A nanobody against a Clostridioides difficile helicase domain

The starting design is a 118-residue nanobody (VHH) with no reliably predicted way of sitting on its target, a C-terminal helicase domain-containing protein from Clostridioides difficile. Every structure and outcome here is computed, and nothing is measured in a lab.

Target sequence: MNPNINHSYLLGEIRDKFTFLRKALAATNPKKAIVFVNNEKNIEVLVSKLNYHNYKAIGIFGNMEKEDRKNAINKFKLGKAKILITTDLSARGLDIVDVSHVFNLDFPKSKNEYLHRCGRTARGNRSGNTISIITKKELDIIKDLQKEFNIVITPKTLQNGELIDIIK

Starting design: QWQLVESGGGLVQAGGSLRLSCTASGFTISNYLMGWYRQTAGNEREWVAFITTGGSTTYADSVKGRFTISRDNAKNTVYLQMNSLKPEDTAVYYCATGRPSYVNGLSWGQGTPVTVSS

Predicted complex (target, then binder):
């Protein structure tokens, strides 16, 4: 695991996930971010909800119209869109790396997927951030990942527009 | 020039039903996510429902089981069937559209007011 990656999580309920994502995006103000979801059927809804709040998001998923896919990729590469919402599968076909932040709106289903998602940030000597939005059922998985990769995944909370560490 | 025009709002007694319509002009809705938001005075617009390009539907918890969103691509129209209406459903209802490659926020209609009396 690249030691320049800062790992953290936000603990909430499933119904709170969008609100936590929106507030985390506001608190971190990323230059470029990828948001991973496990079900591509949610991407259109999430893009639309974020753009209601003017976050300049785009989505990429498997059955997307060819011209829409090309336009979305170009807007993200050019910086006209700052947030890309996608799945692990759809991301494999993208030549997009060197983002400042990786968000796991849905926690990855395997250790390998966690590793591959993290690889999108912290290029060169730069630091990067991986922020996971989880429920209680992922807490044991978090412990297993910390042991497997010899990393710390810091619990954080949202307070007054900022992400703050819960544990000293 | 893109336009969304909502209709079908009005006054209805609690427990009643209304069907809202949103007709698009200047574009075809088949390639767009379509949806409904609502707004009460002094509050942000609240998401109500979305229907994706593939026809999948999602709903806010407060309306699930009572409201149904549908689309008729041939008529370039989206509907919101609102059943078992409650006074707390009183709001201005807005049609909205978005696309995954579209970064300039949602496009909106003018709104149609709905009042549910007790």
């Amino acid at each position: 695991m690249n030691p320049n990656i800062n790992h953290s999580y936000l603990l909430g309920e499933i119904r709170d996930k969008f609100t936590f994502l929106r507030k985390a995006l506001a608190a971190t103000n990323p230059k470029k971010a990828i948001v991973f979801v496990n079900n591509e059927k949610n991407i259109e809804v999430l893009v639309s909800k974020l753009n209601y709040h003017n976050y300049k998001a785009i989505g990429i998923f498997g059955n997307m119209e060819k011209e829409d896919r090309k336009n979305a990729i170009n807007k993200f590469k050019l910086g006209k869109a700052k947030i890309l919402i996608t799945t692990d599968l759809s991301a494999r076909g993208l030549d997009i790396v060197d983002v400042s932040h990786v968000f796991n709106l849905d926690f990855p289903k395997s250790k390998n997927e966690y590793l591959h998602r993290c690889g999108r940030t912290a290029r060169g000597n730069r630091s990067g951030n991986t922020i996971s939005i989880i429920t209680k059922k992922e807490l044991d998985i978090i412990k297993d990942l910390q042991k497997e990769f010899n990393i710390v995944i810091t619990p954080k909370t949202l307070q007054n527009g900022e992400l703050i560490d819960i544990i000293k | 020039q893109w336009q969304l025009v909502e209709s079908g709002g009005g006054l209805v007694q609690a427990g009643g039903s209304l069907r809202l319509s949103c007709t698009a002009s200047g574009f075809t809705i088949s390639n767009y996510l379509m949806g409904w938001y609502r707004q009460t005075a002094g509050n942000e617009r609240e998401w109500v429902a979305f229907i994706t390009t593939g026809g999948s539907t999602t709903y806010a918890d407060s309306v699930k089981g009572r409201f149904t969103i549908s689309r008729d691509n041939a008529k370039n129209t989206v509907y919101l069937q609102m059943n078992s209406l409650k006074p707390e459903d009183t709001a201005v209802y807005y049609c909205a559209t978005g696309r995954p490659s579209y970064v300039n926020g949602l496009s909106w209609g003018q709104g149609t007011p709905v009042t549910v009396s007790s």

Each round mutates the current lead, the best nanobody so far. Residues are numbered sequentially along each chain, not by an antibody scheme.

1. Q: Binder Ser101, in CDR3, has no assignable partner in the starting design. With Ser101Asp, is predicted binding tightened or loosened? A: Loosened, by the look of it. Neither version settles on the target, so contacts cannot explain the difference. The starting design remains the current lead.

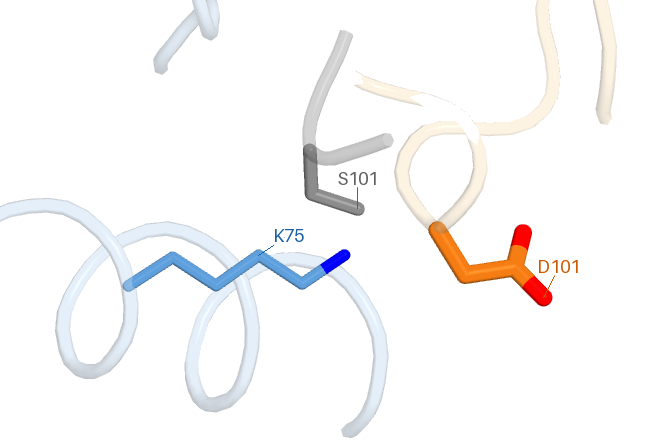
Ser101Asp, with the old side chain in gray, the new one in orange and target Lys75 in blue. Only one of the repeated predictions is pictured each time, with dashes for its possible hydrogen bonds; only those that persist from model to model count as bonds in the text.

2. Q: Binder Leu33 in CDR1 and Thr53 in CDR2 likewise lack defined partners. If the current lead acquires Leu33Arg and Thr53Lys, which way does modelled binding move? A: Downward, most likely. The variant adds long, positive side chains and is still not placed reliably, leaving the cause unclear. Both mutations are dropped.

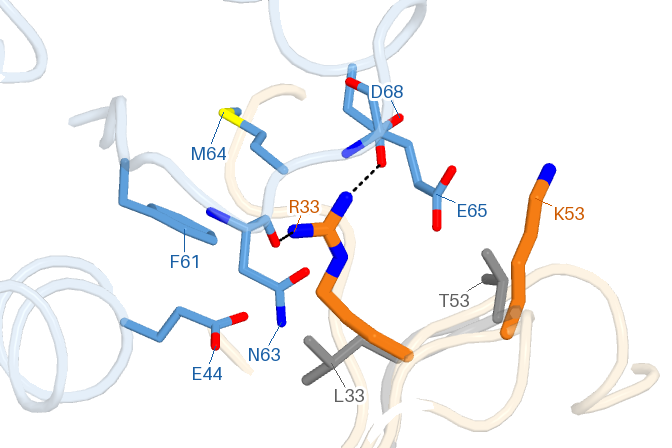
Leu33Arg and Thr53Lys, with target residues including Glu44, Phe61, Glu65 and Asp68.

3. Q: Binder Ser56, in CDR2, has no established contact. Does Ser56Thr affect how the nanobody is predicted to bind? A: It seems to: predicted binding improves, and the mutation is kept. The nanobody now takes a definite pose, although Thr56 only grazes target Lys41. So light a contact explains little; the branched threonine may instead steady CDR2.

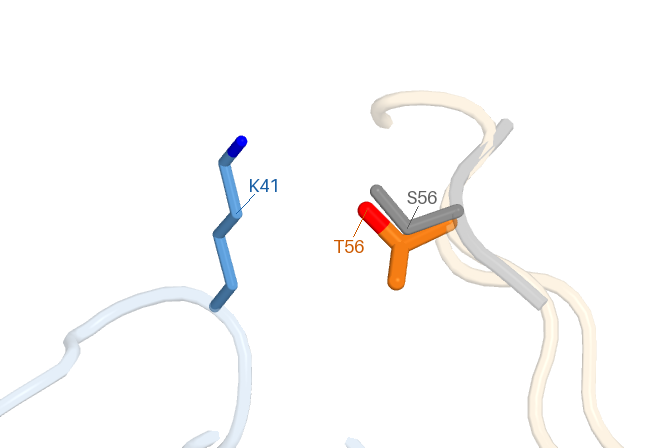
Ser56Thr, with target Lys41.

4. Q: In the current lead, Thr53 rests against target Glu44 and hydrogen-bonds to it, through both side-chain and backbone atoms. What does Thr53Asn do to predicted affinity? A: Reduces it sharply. The pose becomes uncertain, and Thr53 stays. Asparagine can also form hydrogen bonds, but its longer reach may put the polar group out of line with that glutamate.

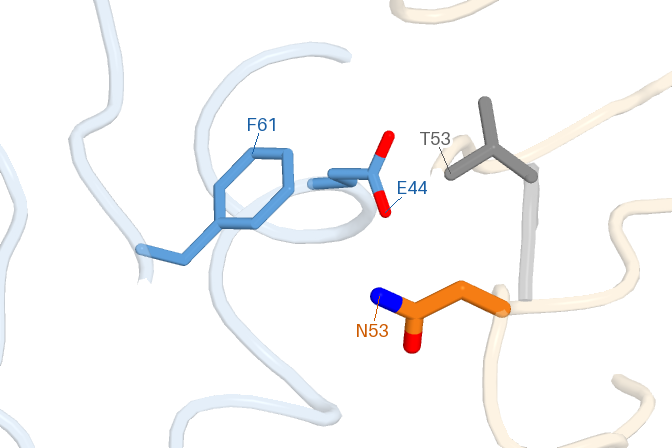
Thr53Asn, with target Glu44 and Phe61.

5. Q: Binder Leu33 lies against target Glu44, Val45 and Ser48, while Asn104 in CDR3 has no consistent partner. State whether Leu33Thr with Asn104Thr is favourable or unfavourable for modelled binding. A: Strongly unfavourable. No dependable pose remains, and neither mutation is kept. Threonine may be too short to cover the helix as leucine does, though the two effects cannot be separated.

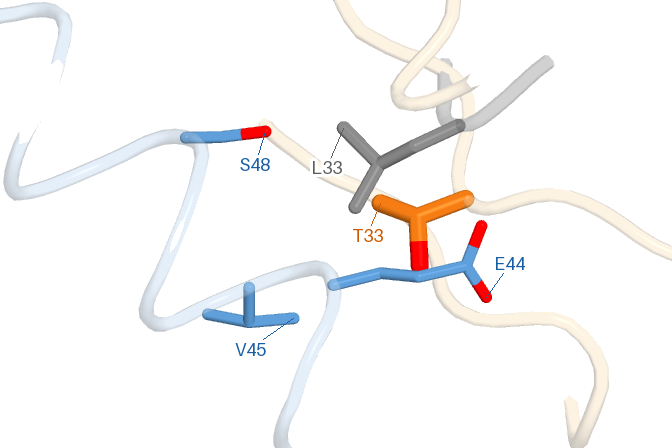
Leu33Thr, with target Glu44, Val45 and Ser48.

6. Q: Binder Pro100, in CDR3, nestles against target Phe61 and Met64 and makes a backbone-to-backbone hydrogen bond with target Gly59; binder Asn104 has no lasting contact. With Pro100Ile and Asn104His, is predicted binding tightened or loosened? A: Much loosened, it appears. The placement is lost, and the pair is discarded. Proline's ring may hold the loop in shape for backbone pairing, but the histidine could also be responsible.

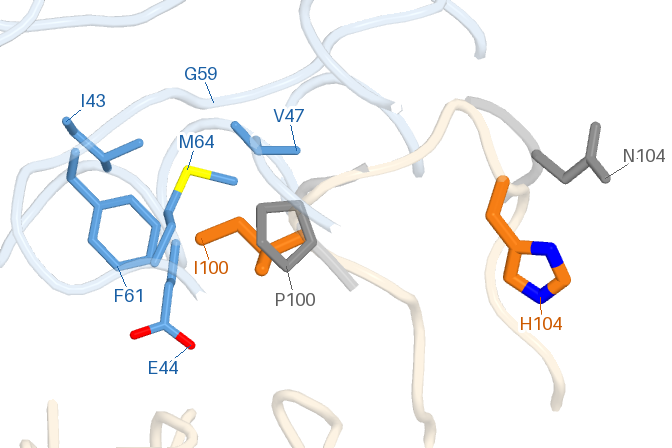
Pro100Ile and Asn104His, with target residues including Gly59, Phe61 and Met64.

7. Q: Binder Ser101 hydrogen-bonds to target Asp68, touches Asp68 and Ala72, and has a backbone hydrogen bond with target Lys75. Binder Leu33 covers target Glu44, Val45 and Ser48. Supposing the current lead acquires Leu33Phe and Ser101Phe, where does modelled binding go? A: Steeply downward, most likely. The variant finds no clear seat and is set aside. Either ring could crowd its facing helix, and Phe101 has no hydroxyl to offer the aspartate.

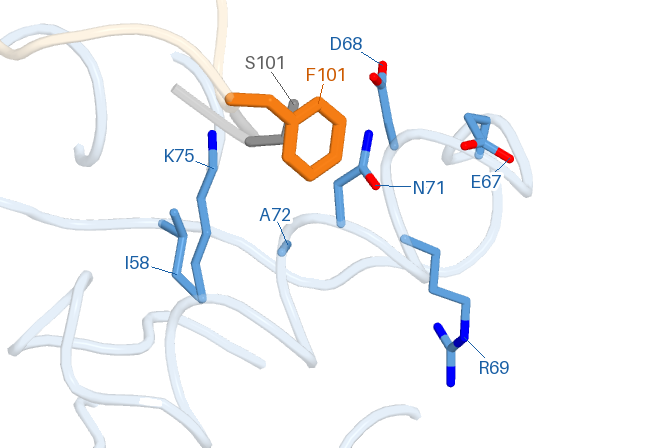
Ser101Phe, with target residues including Asp68, Asn71, Ala72 and Lys75.

8. Q: Binder Gly54, in CDR2, just brushes target Glu44. Tell me whether Gly54Asp affects predicted binding. A: It seems to: predicted binding weakens greatly. The pose is no longer defined, so glycine stays. Aspartate probably brings a negative charge too near the glutamate, and it may also strain a turn that suits flexible glycine.

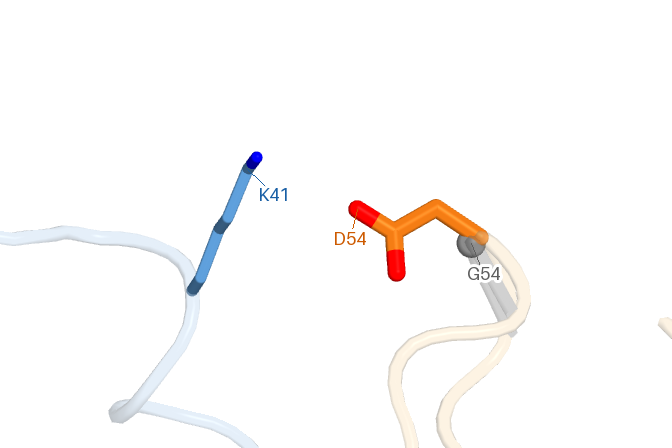
Gly54Asp, with target Lys41.

9. Q: Binder Tyr102, in CDR3, has a backbone hydrogen bond with target Asn51. Excuse the basic question, but what does Tyr102Leu do to computed affinity? A: Reduces it. The placement turns doubtful, and tyrosine is retained. That contact does not clearly explain the loss; the aromatic ring may help support the loop.

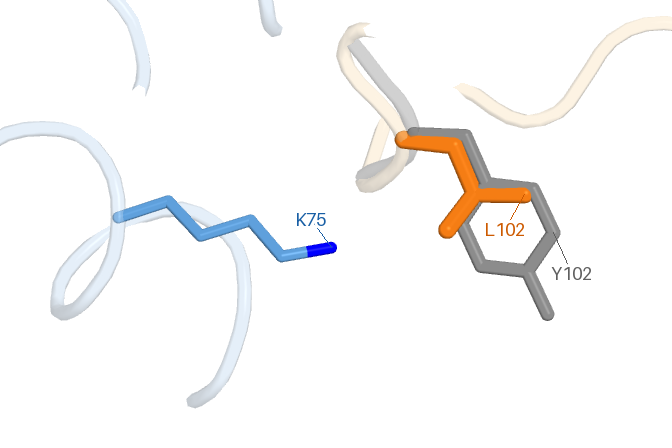
Tyr102Leu, with target Lys75.

10. Q: Binder Ser101 sits among target Asp68, Ala72 and Lys75, hydrogen-bonded to the aspartate. State whether Ser101Tyr alone is favourable or unfavourable for predicted binding. A: Very unfavourable. No trustworthy pose emerges, and serine stays. Tyrosine has a hydroxyl too, but carries it on a large ring. A tight site beside an acidic residue would fit this result and those involving phenylalanine and aspartate.

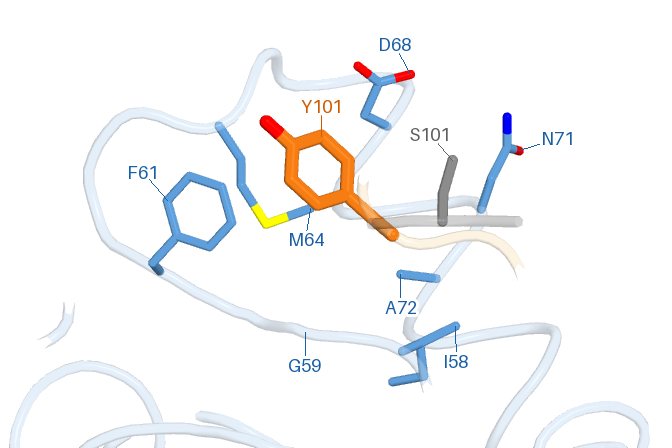
Ser101Tyr, with target residues including Ile58, Asp68, Asn71 and Ala72.

11. Q: Binder Ile29, in CDR1, makes no persistent contact with the target. With Ile29Phe, is modelled binding tightened or loosened? A: Tightened, by the look of it, and the mutation joins the current lead. Phe29 has no regular target partner either. Elsewhere, binder Leu106 comes to rest on target Ser48, while binder Asn31 loses its packing against target Glu65. The ring may act indirectly, bracing CDR1 and adjusting how the nanobody sits.

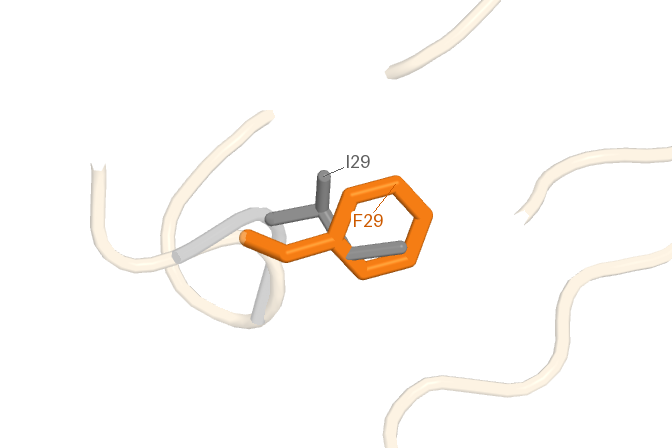
Ile29Phe, with no target residue close enough to be drawn.

12. Q: Binder Asn31, in CDR1, now only skims target Glu65. If the current lead acquires Asn31Asp, which direction does predicted binding move? A: Far downward, most likely. The variant cannot be placed with confidence and is dropped. Since the two side chains are nearly the same size, repulsion between the new negative charge and the glutamate is a plausible cause.

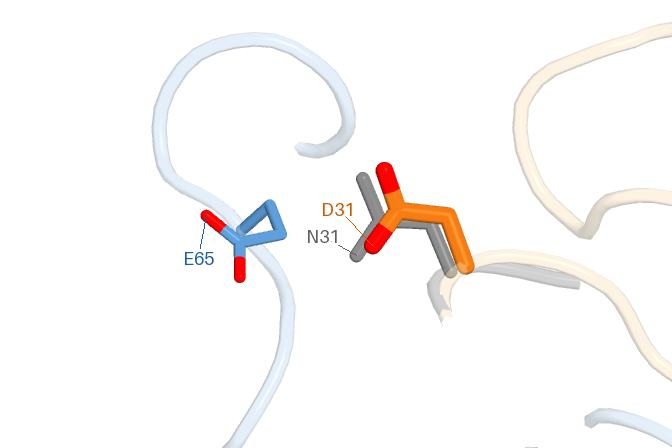
Asn31Asp, with target Glu65.

13. Q: Binder Thr58, in CDR2, lightly touches target Val45, and binder Ser101 still meets target Asp68, Ala72 and Lys75. Do Thr58Lys and Ser101Thr together affect modelled binding? A: They seem to: modelled binding weakens severely. The pose becomes unreliable, and neither is carried forward. Even an extra methyl group might crowd position 101, but the long, charged lysine could equally be at fault.

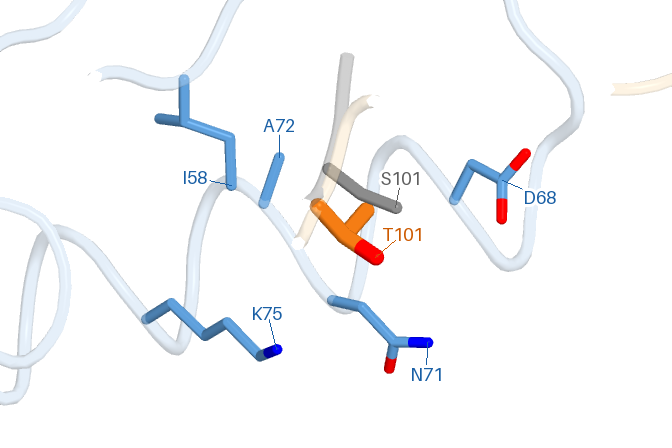
Ser101Thr, with target Ile58, Asp68, Asn71, Ala72 and Lys75.

14. Q: Binder Thr53 retains its packing and hydrogen bonds with target Glu44. What does Thr53Ser do to expected affinity? A: Reduces it greatly. The nanobody loses its defined position, so threonine stays. Serine keeps the hydroxyl and lacks only a methyl group, which suggests that the methyl supplies packing or aims the hydroxyl. A need for threonine's exact shape would also account for the asparagine result.

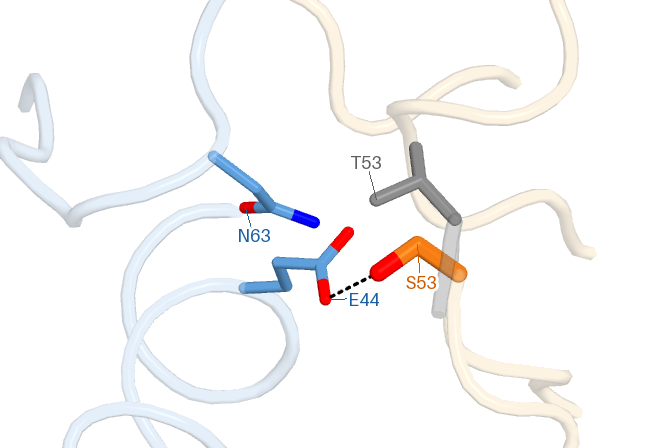
Thr53Ser, with target Glu44 and Asn63.

15. Q: Binder Arg99, in CDR3, leans on target Asp68 and forms a salt bridge with it. Is Arg99Thr favourable or unfavourable for computed binding? A: Highly unfavourable. There is no convincing pose, and arginine is retained. Short, neutral threonine cannot form the salt bridge, which probably accounts for the loss.

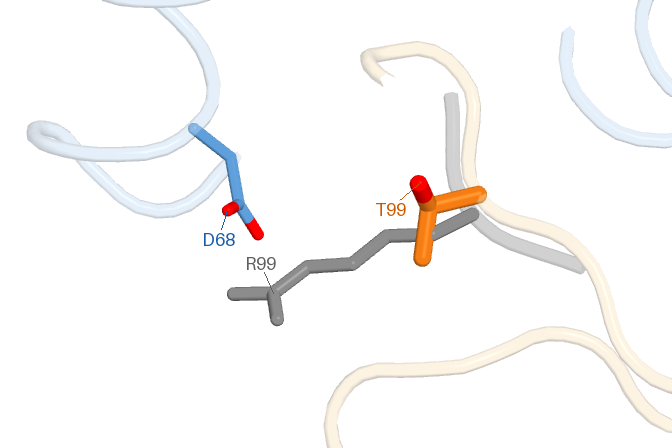
Arg99Thr, with target Asp68.

16. Q: Binder Val103, in CDR3, is tucked against target Lys56 and Ala81. With Val103His, is predicted binding tightened or loosened? A: Loosened a great deal, apparently. The placement is unresolved, and histidine is rejected. Its larger, polar ring may suit this patch less well than a compact hydrocarbon does.

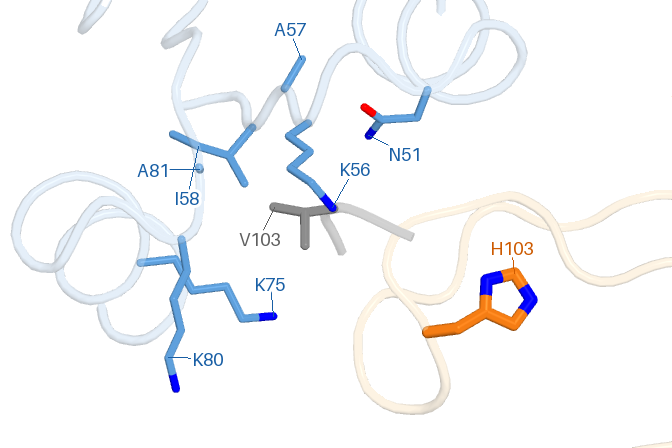
Val103His, with target residues including Lys56, Ile58, Lys75 and Ala81.

17. Q: Binder Asn31 is in marginal contact with target Glu65, and binder Val103 rests on target Lys56 and Ala81. Should the current lead acquire Asn31Ser and Val103Pro, which way does modelled binding move? A: Upward, most likely, and both are kept. Ser31 has no stable partner, while Pro103 keeps valine's contacts and adds target Ile58 and Lys75. Proline may fill the patch better and stiffen CDR3, although neither mutation is tested alone, so the credit cannot be assigned.

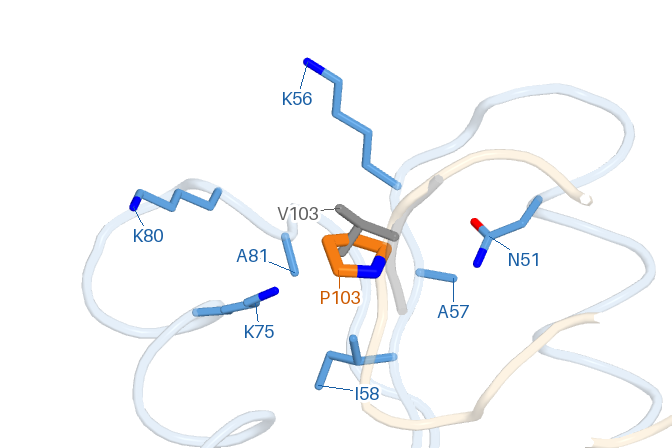
Val103Pro, with target residues including Lys56, Ile58, Lys75 and Ala81.

The best design of the series carries Ile29Phe, Asn31Ser, Ser56Thr and Val103Pro. It ranks far above the start in predicted binding, and its interface is modelled with moderate confidence.

Final design: QWQLVESGGGLVQAGGSLRLSCTASGFTFSSYLMGWYRQTAGNEREWVAFITTGGTTTYADSVKGRFTISRDNAKNTVYLQMNSLKPEDTAVYYCATGRPSYPNGLSWGQGTPVTVSS

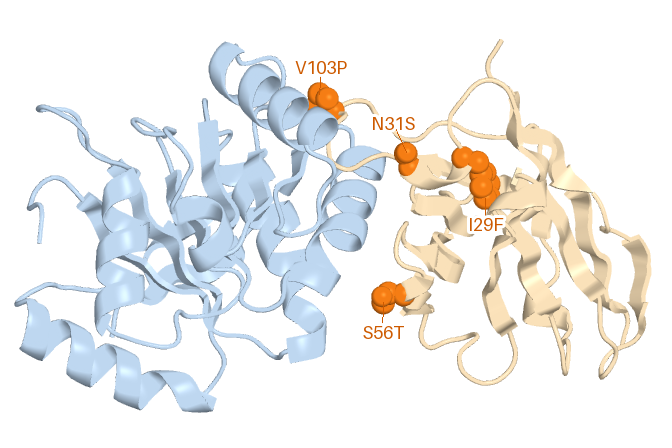
The whole final complex, with the target in pale blue, the binder in pale orange and the side chains that differ from the start as orange spheres.

The predictions favour a binder whose CDR3 fits the target closely. Binder position 99 calls for a long, positive side chain to pair with target Asp68, and position 101 for a small hydrogen-bonding one, serine, beside the same aspartate. Compact, nonpolar prolines appear to suit position 100, against target Phe61 and Met64, and position 103, against target Lys56, Ile58, Lys75 and Ala81, though the evidence for both comes from paired mutations.

Along the target helix from Glu44 to Tyr52, the predictions favour threonine at binder position 53 and, less certainly, leucine at 33. Binder Trp47 and Phe50 also cover this helix, and binder Tyr37, Arg45, Leu106 and Trp108 gather around target Tyr52, but none of these is varied. Phenylalanine at binder position 29 and threonine at 56 seem to help indirectly.

The predictions discourage negative charge near target Glu44, Glu65 and Asp68, bulky rings at binder positions 101 and 103, and leucine in place of binder Tyr102. At binder Thr53, even the conservative change to serine is expected to cost much of the binding.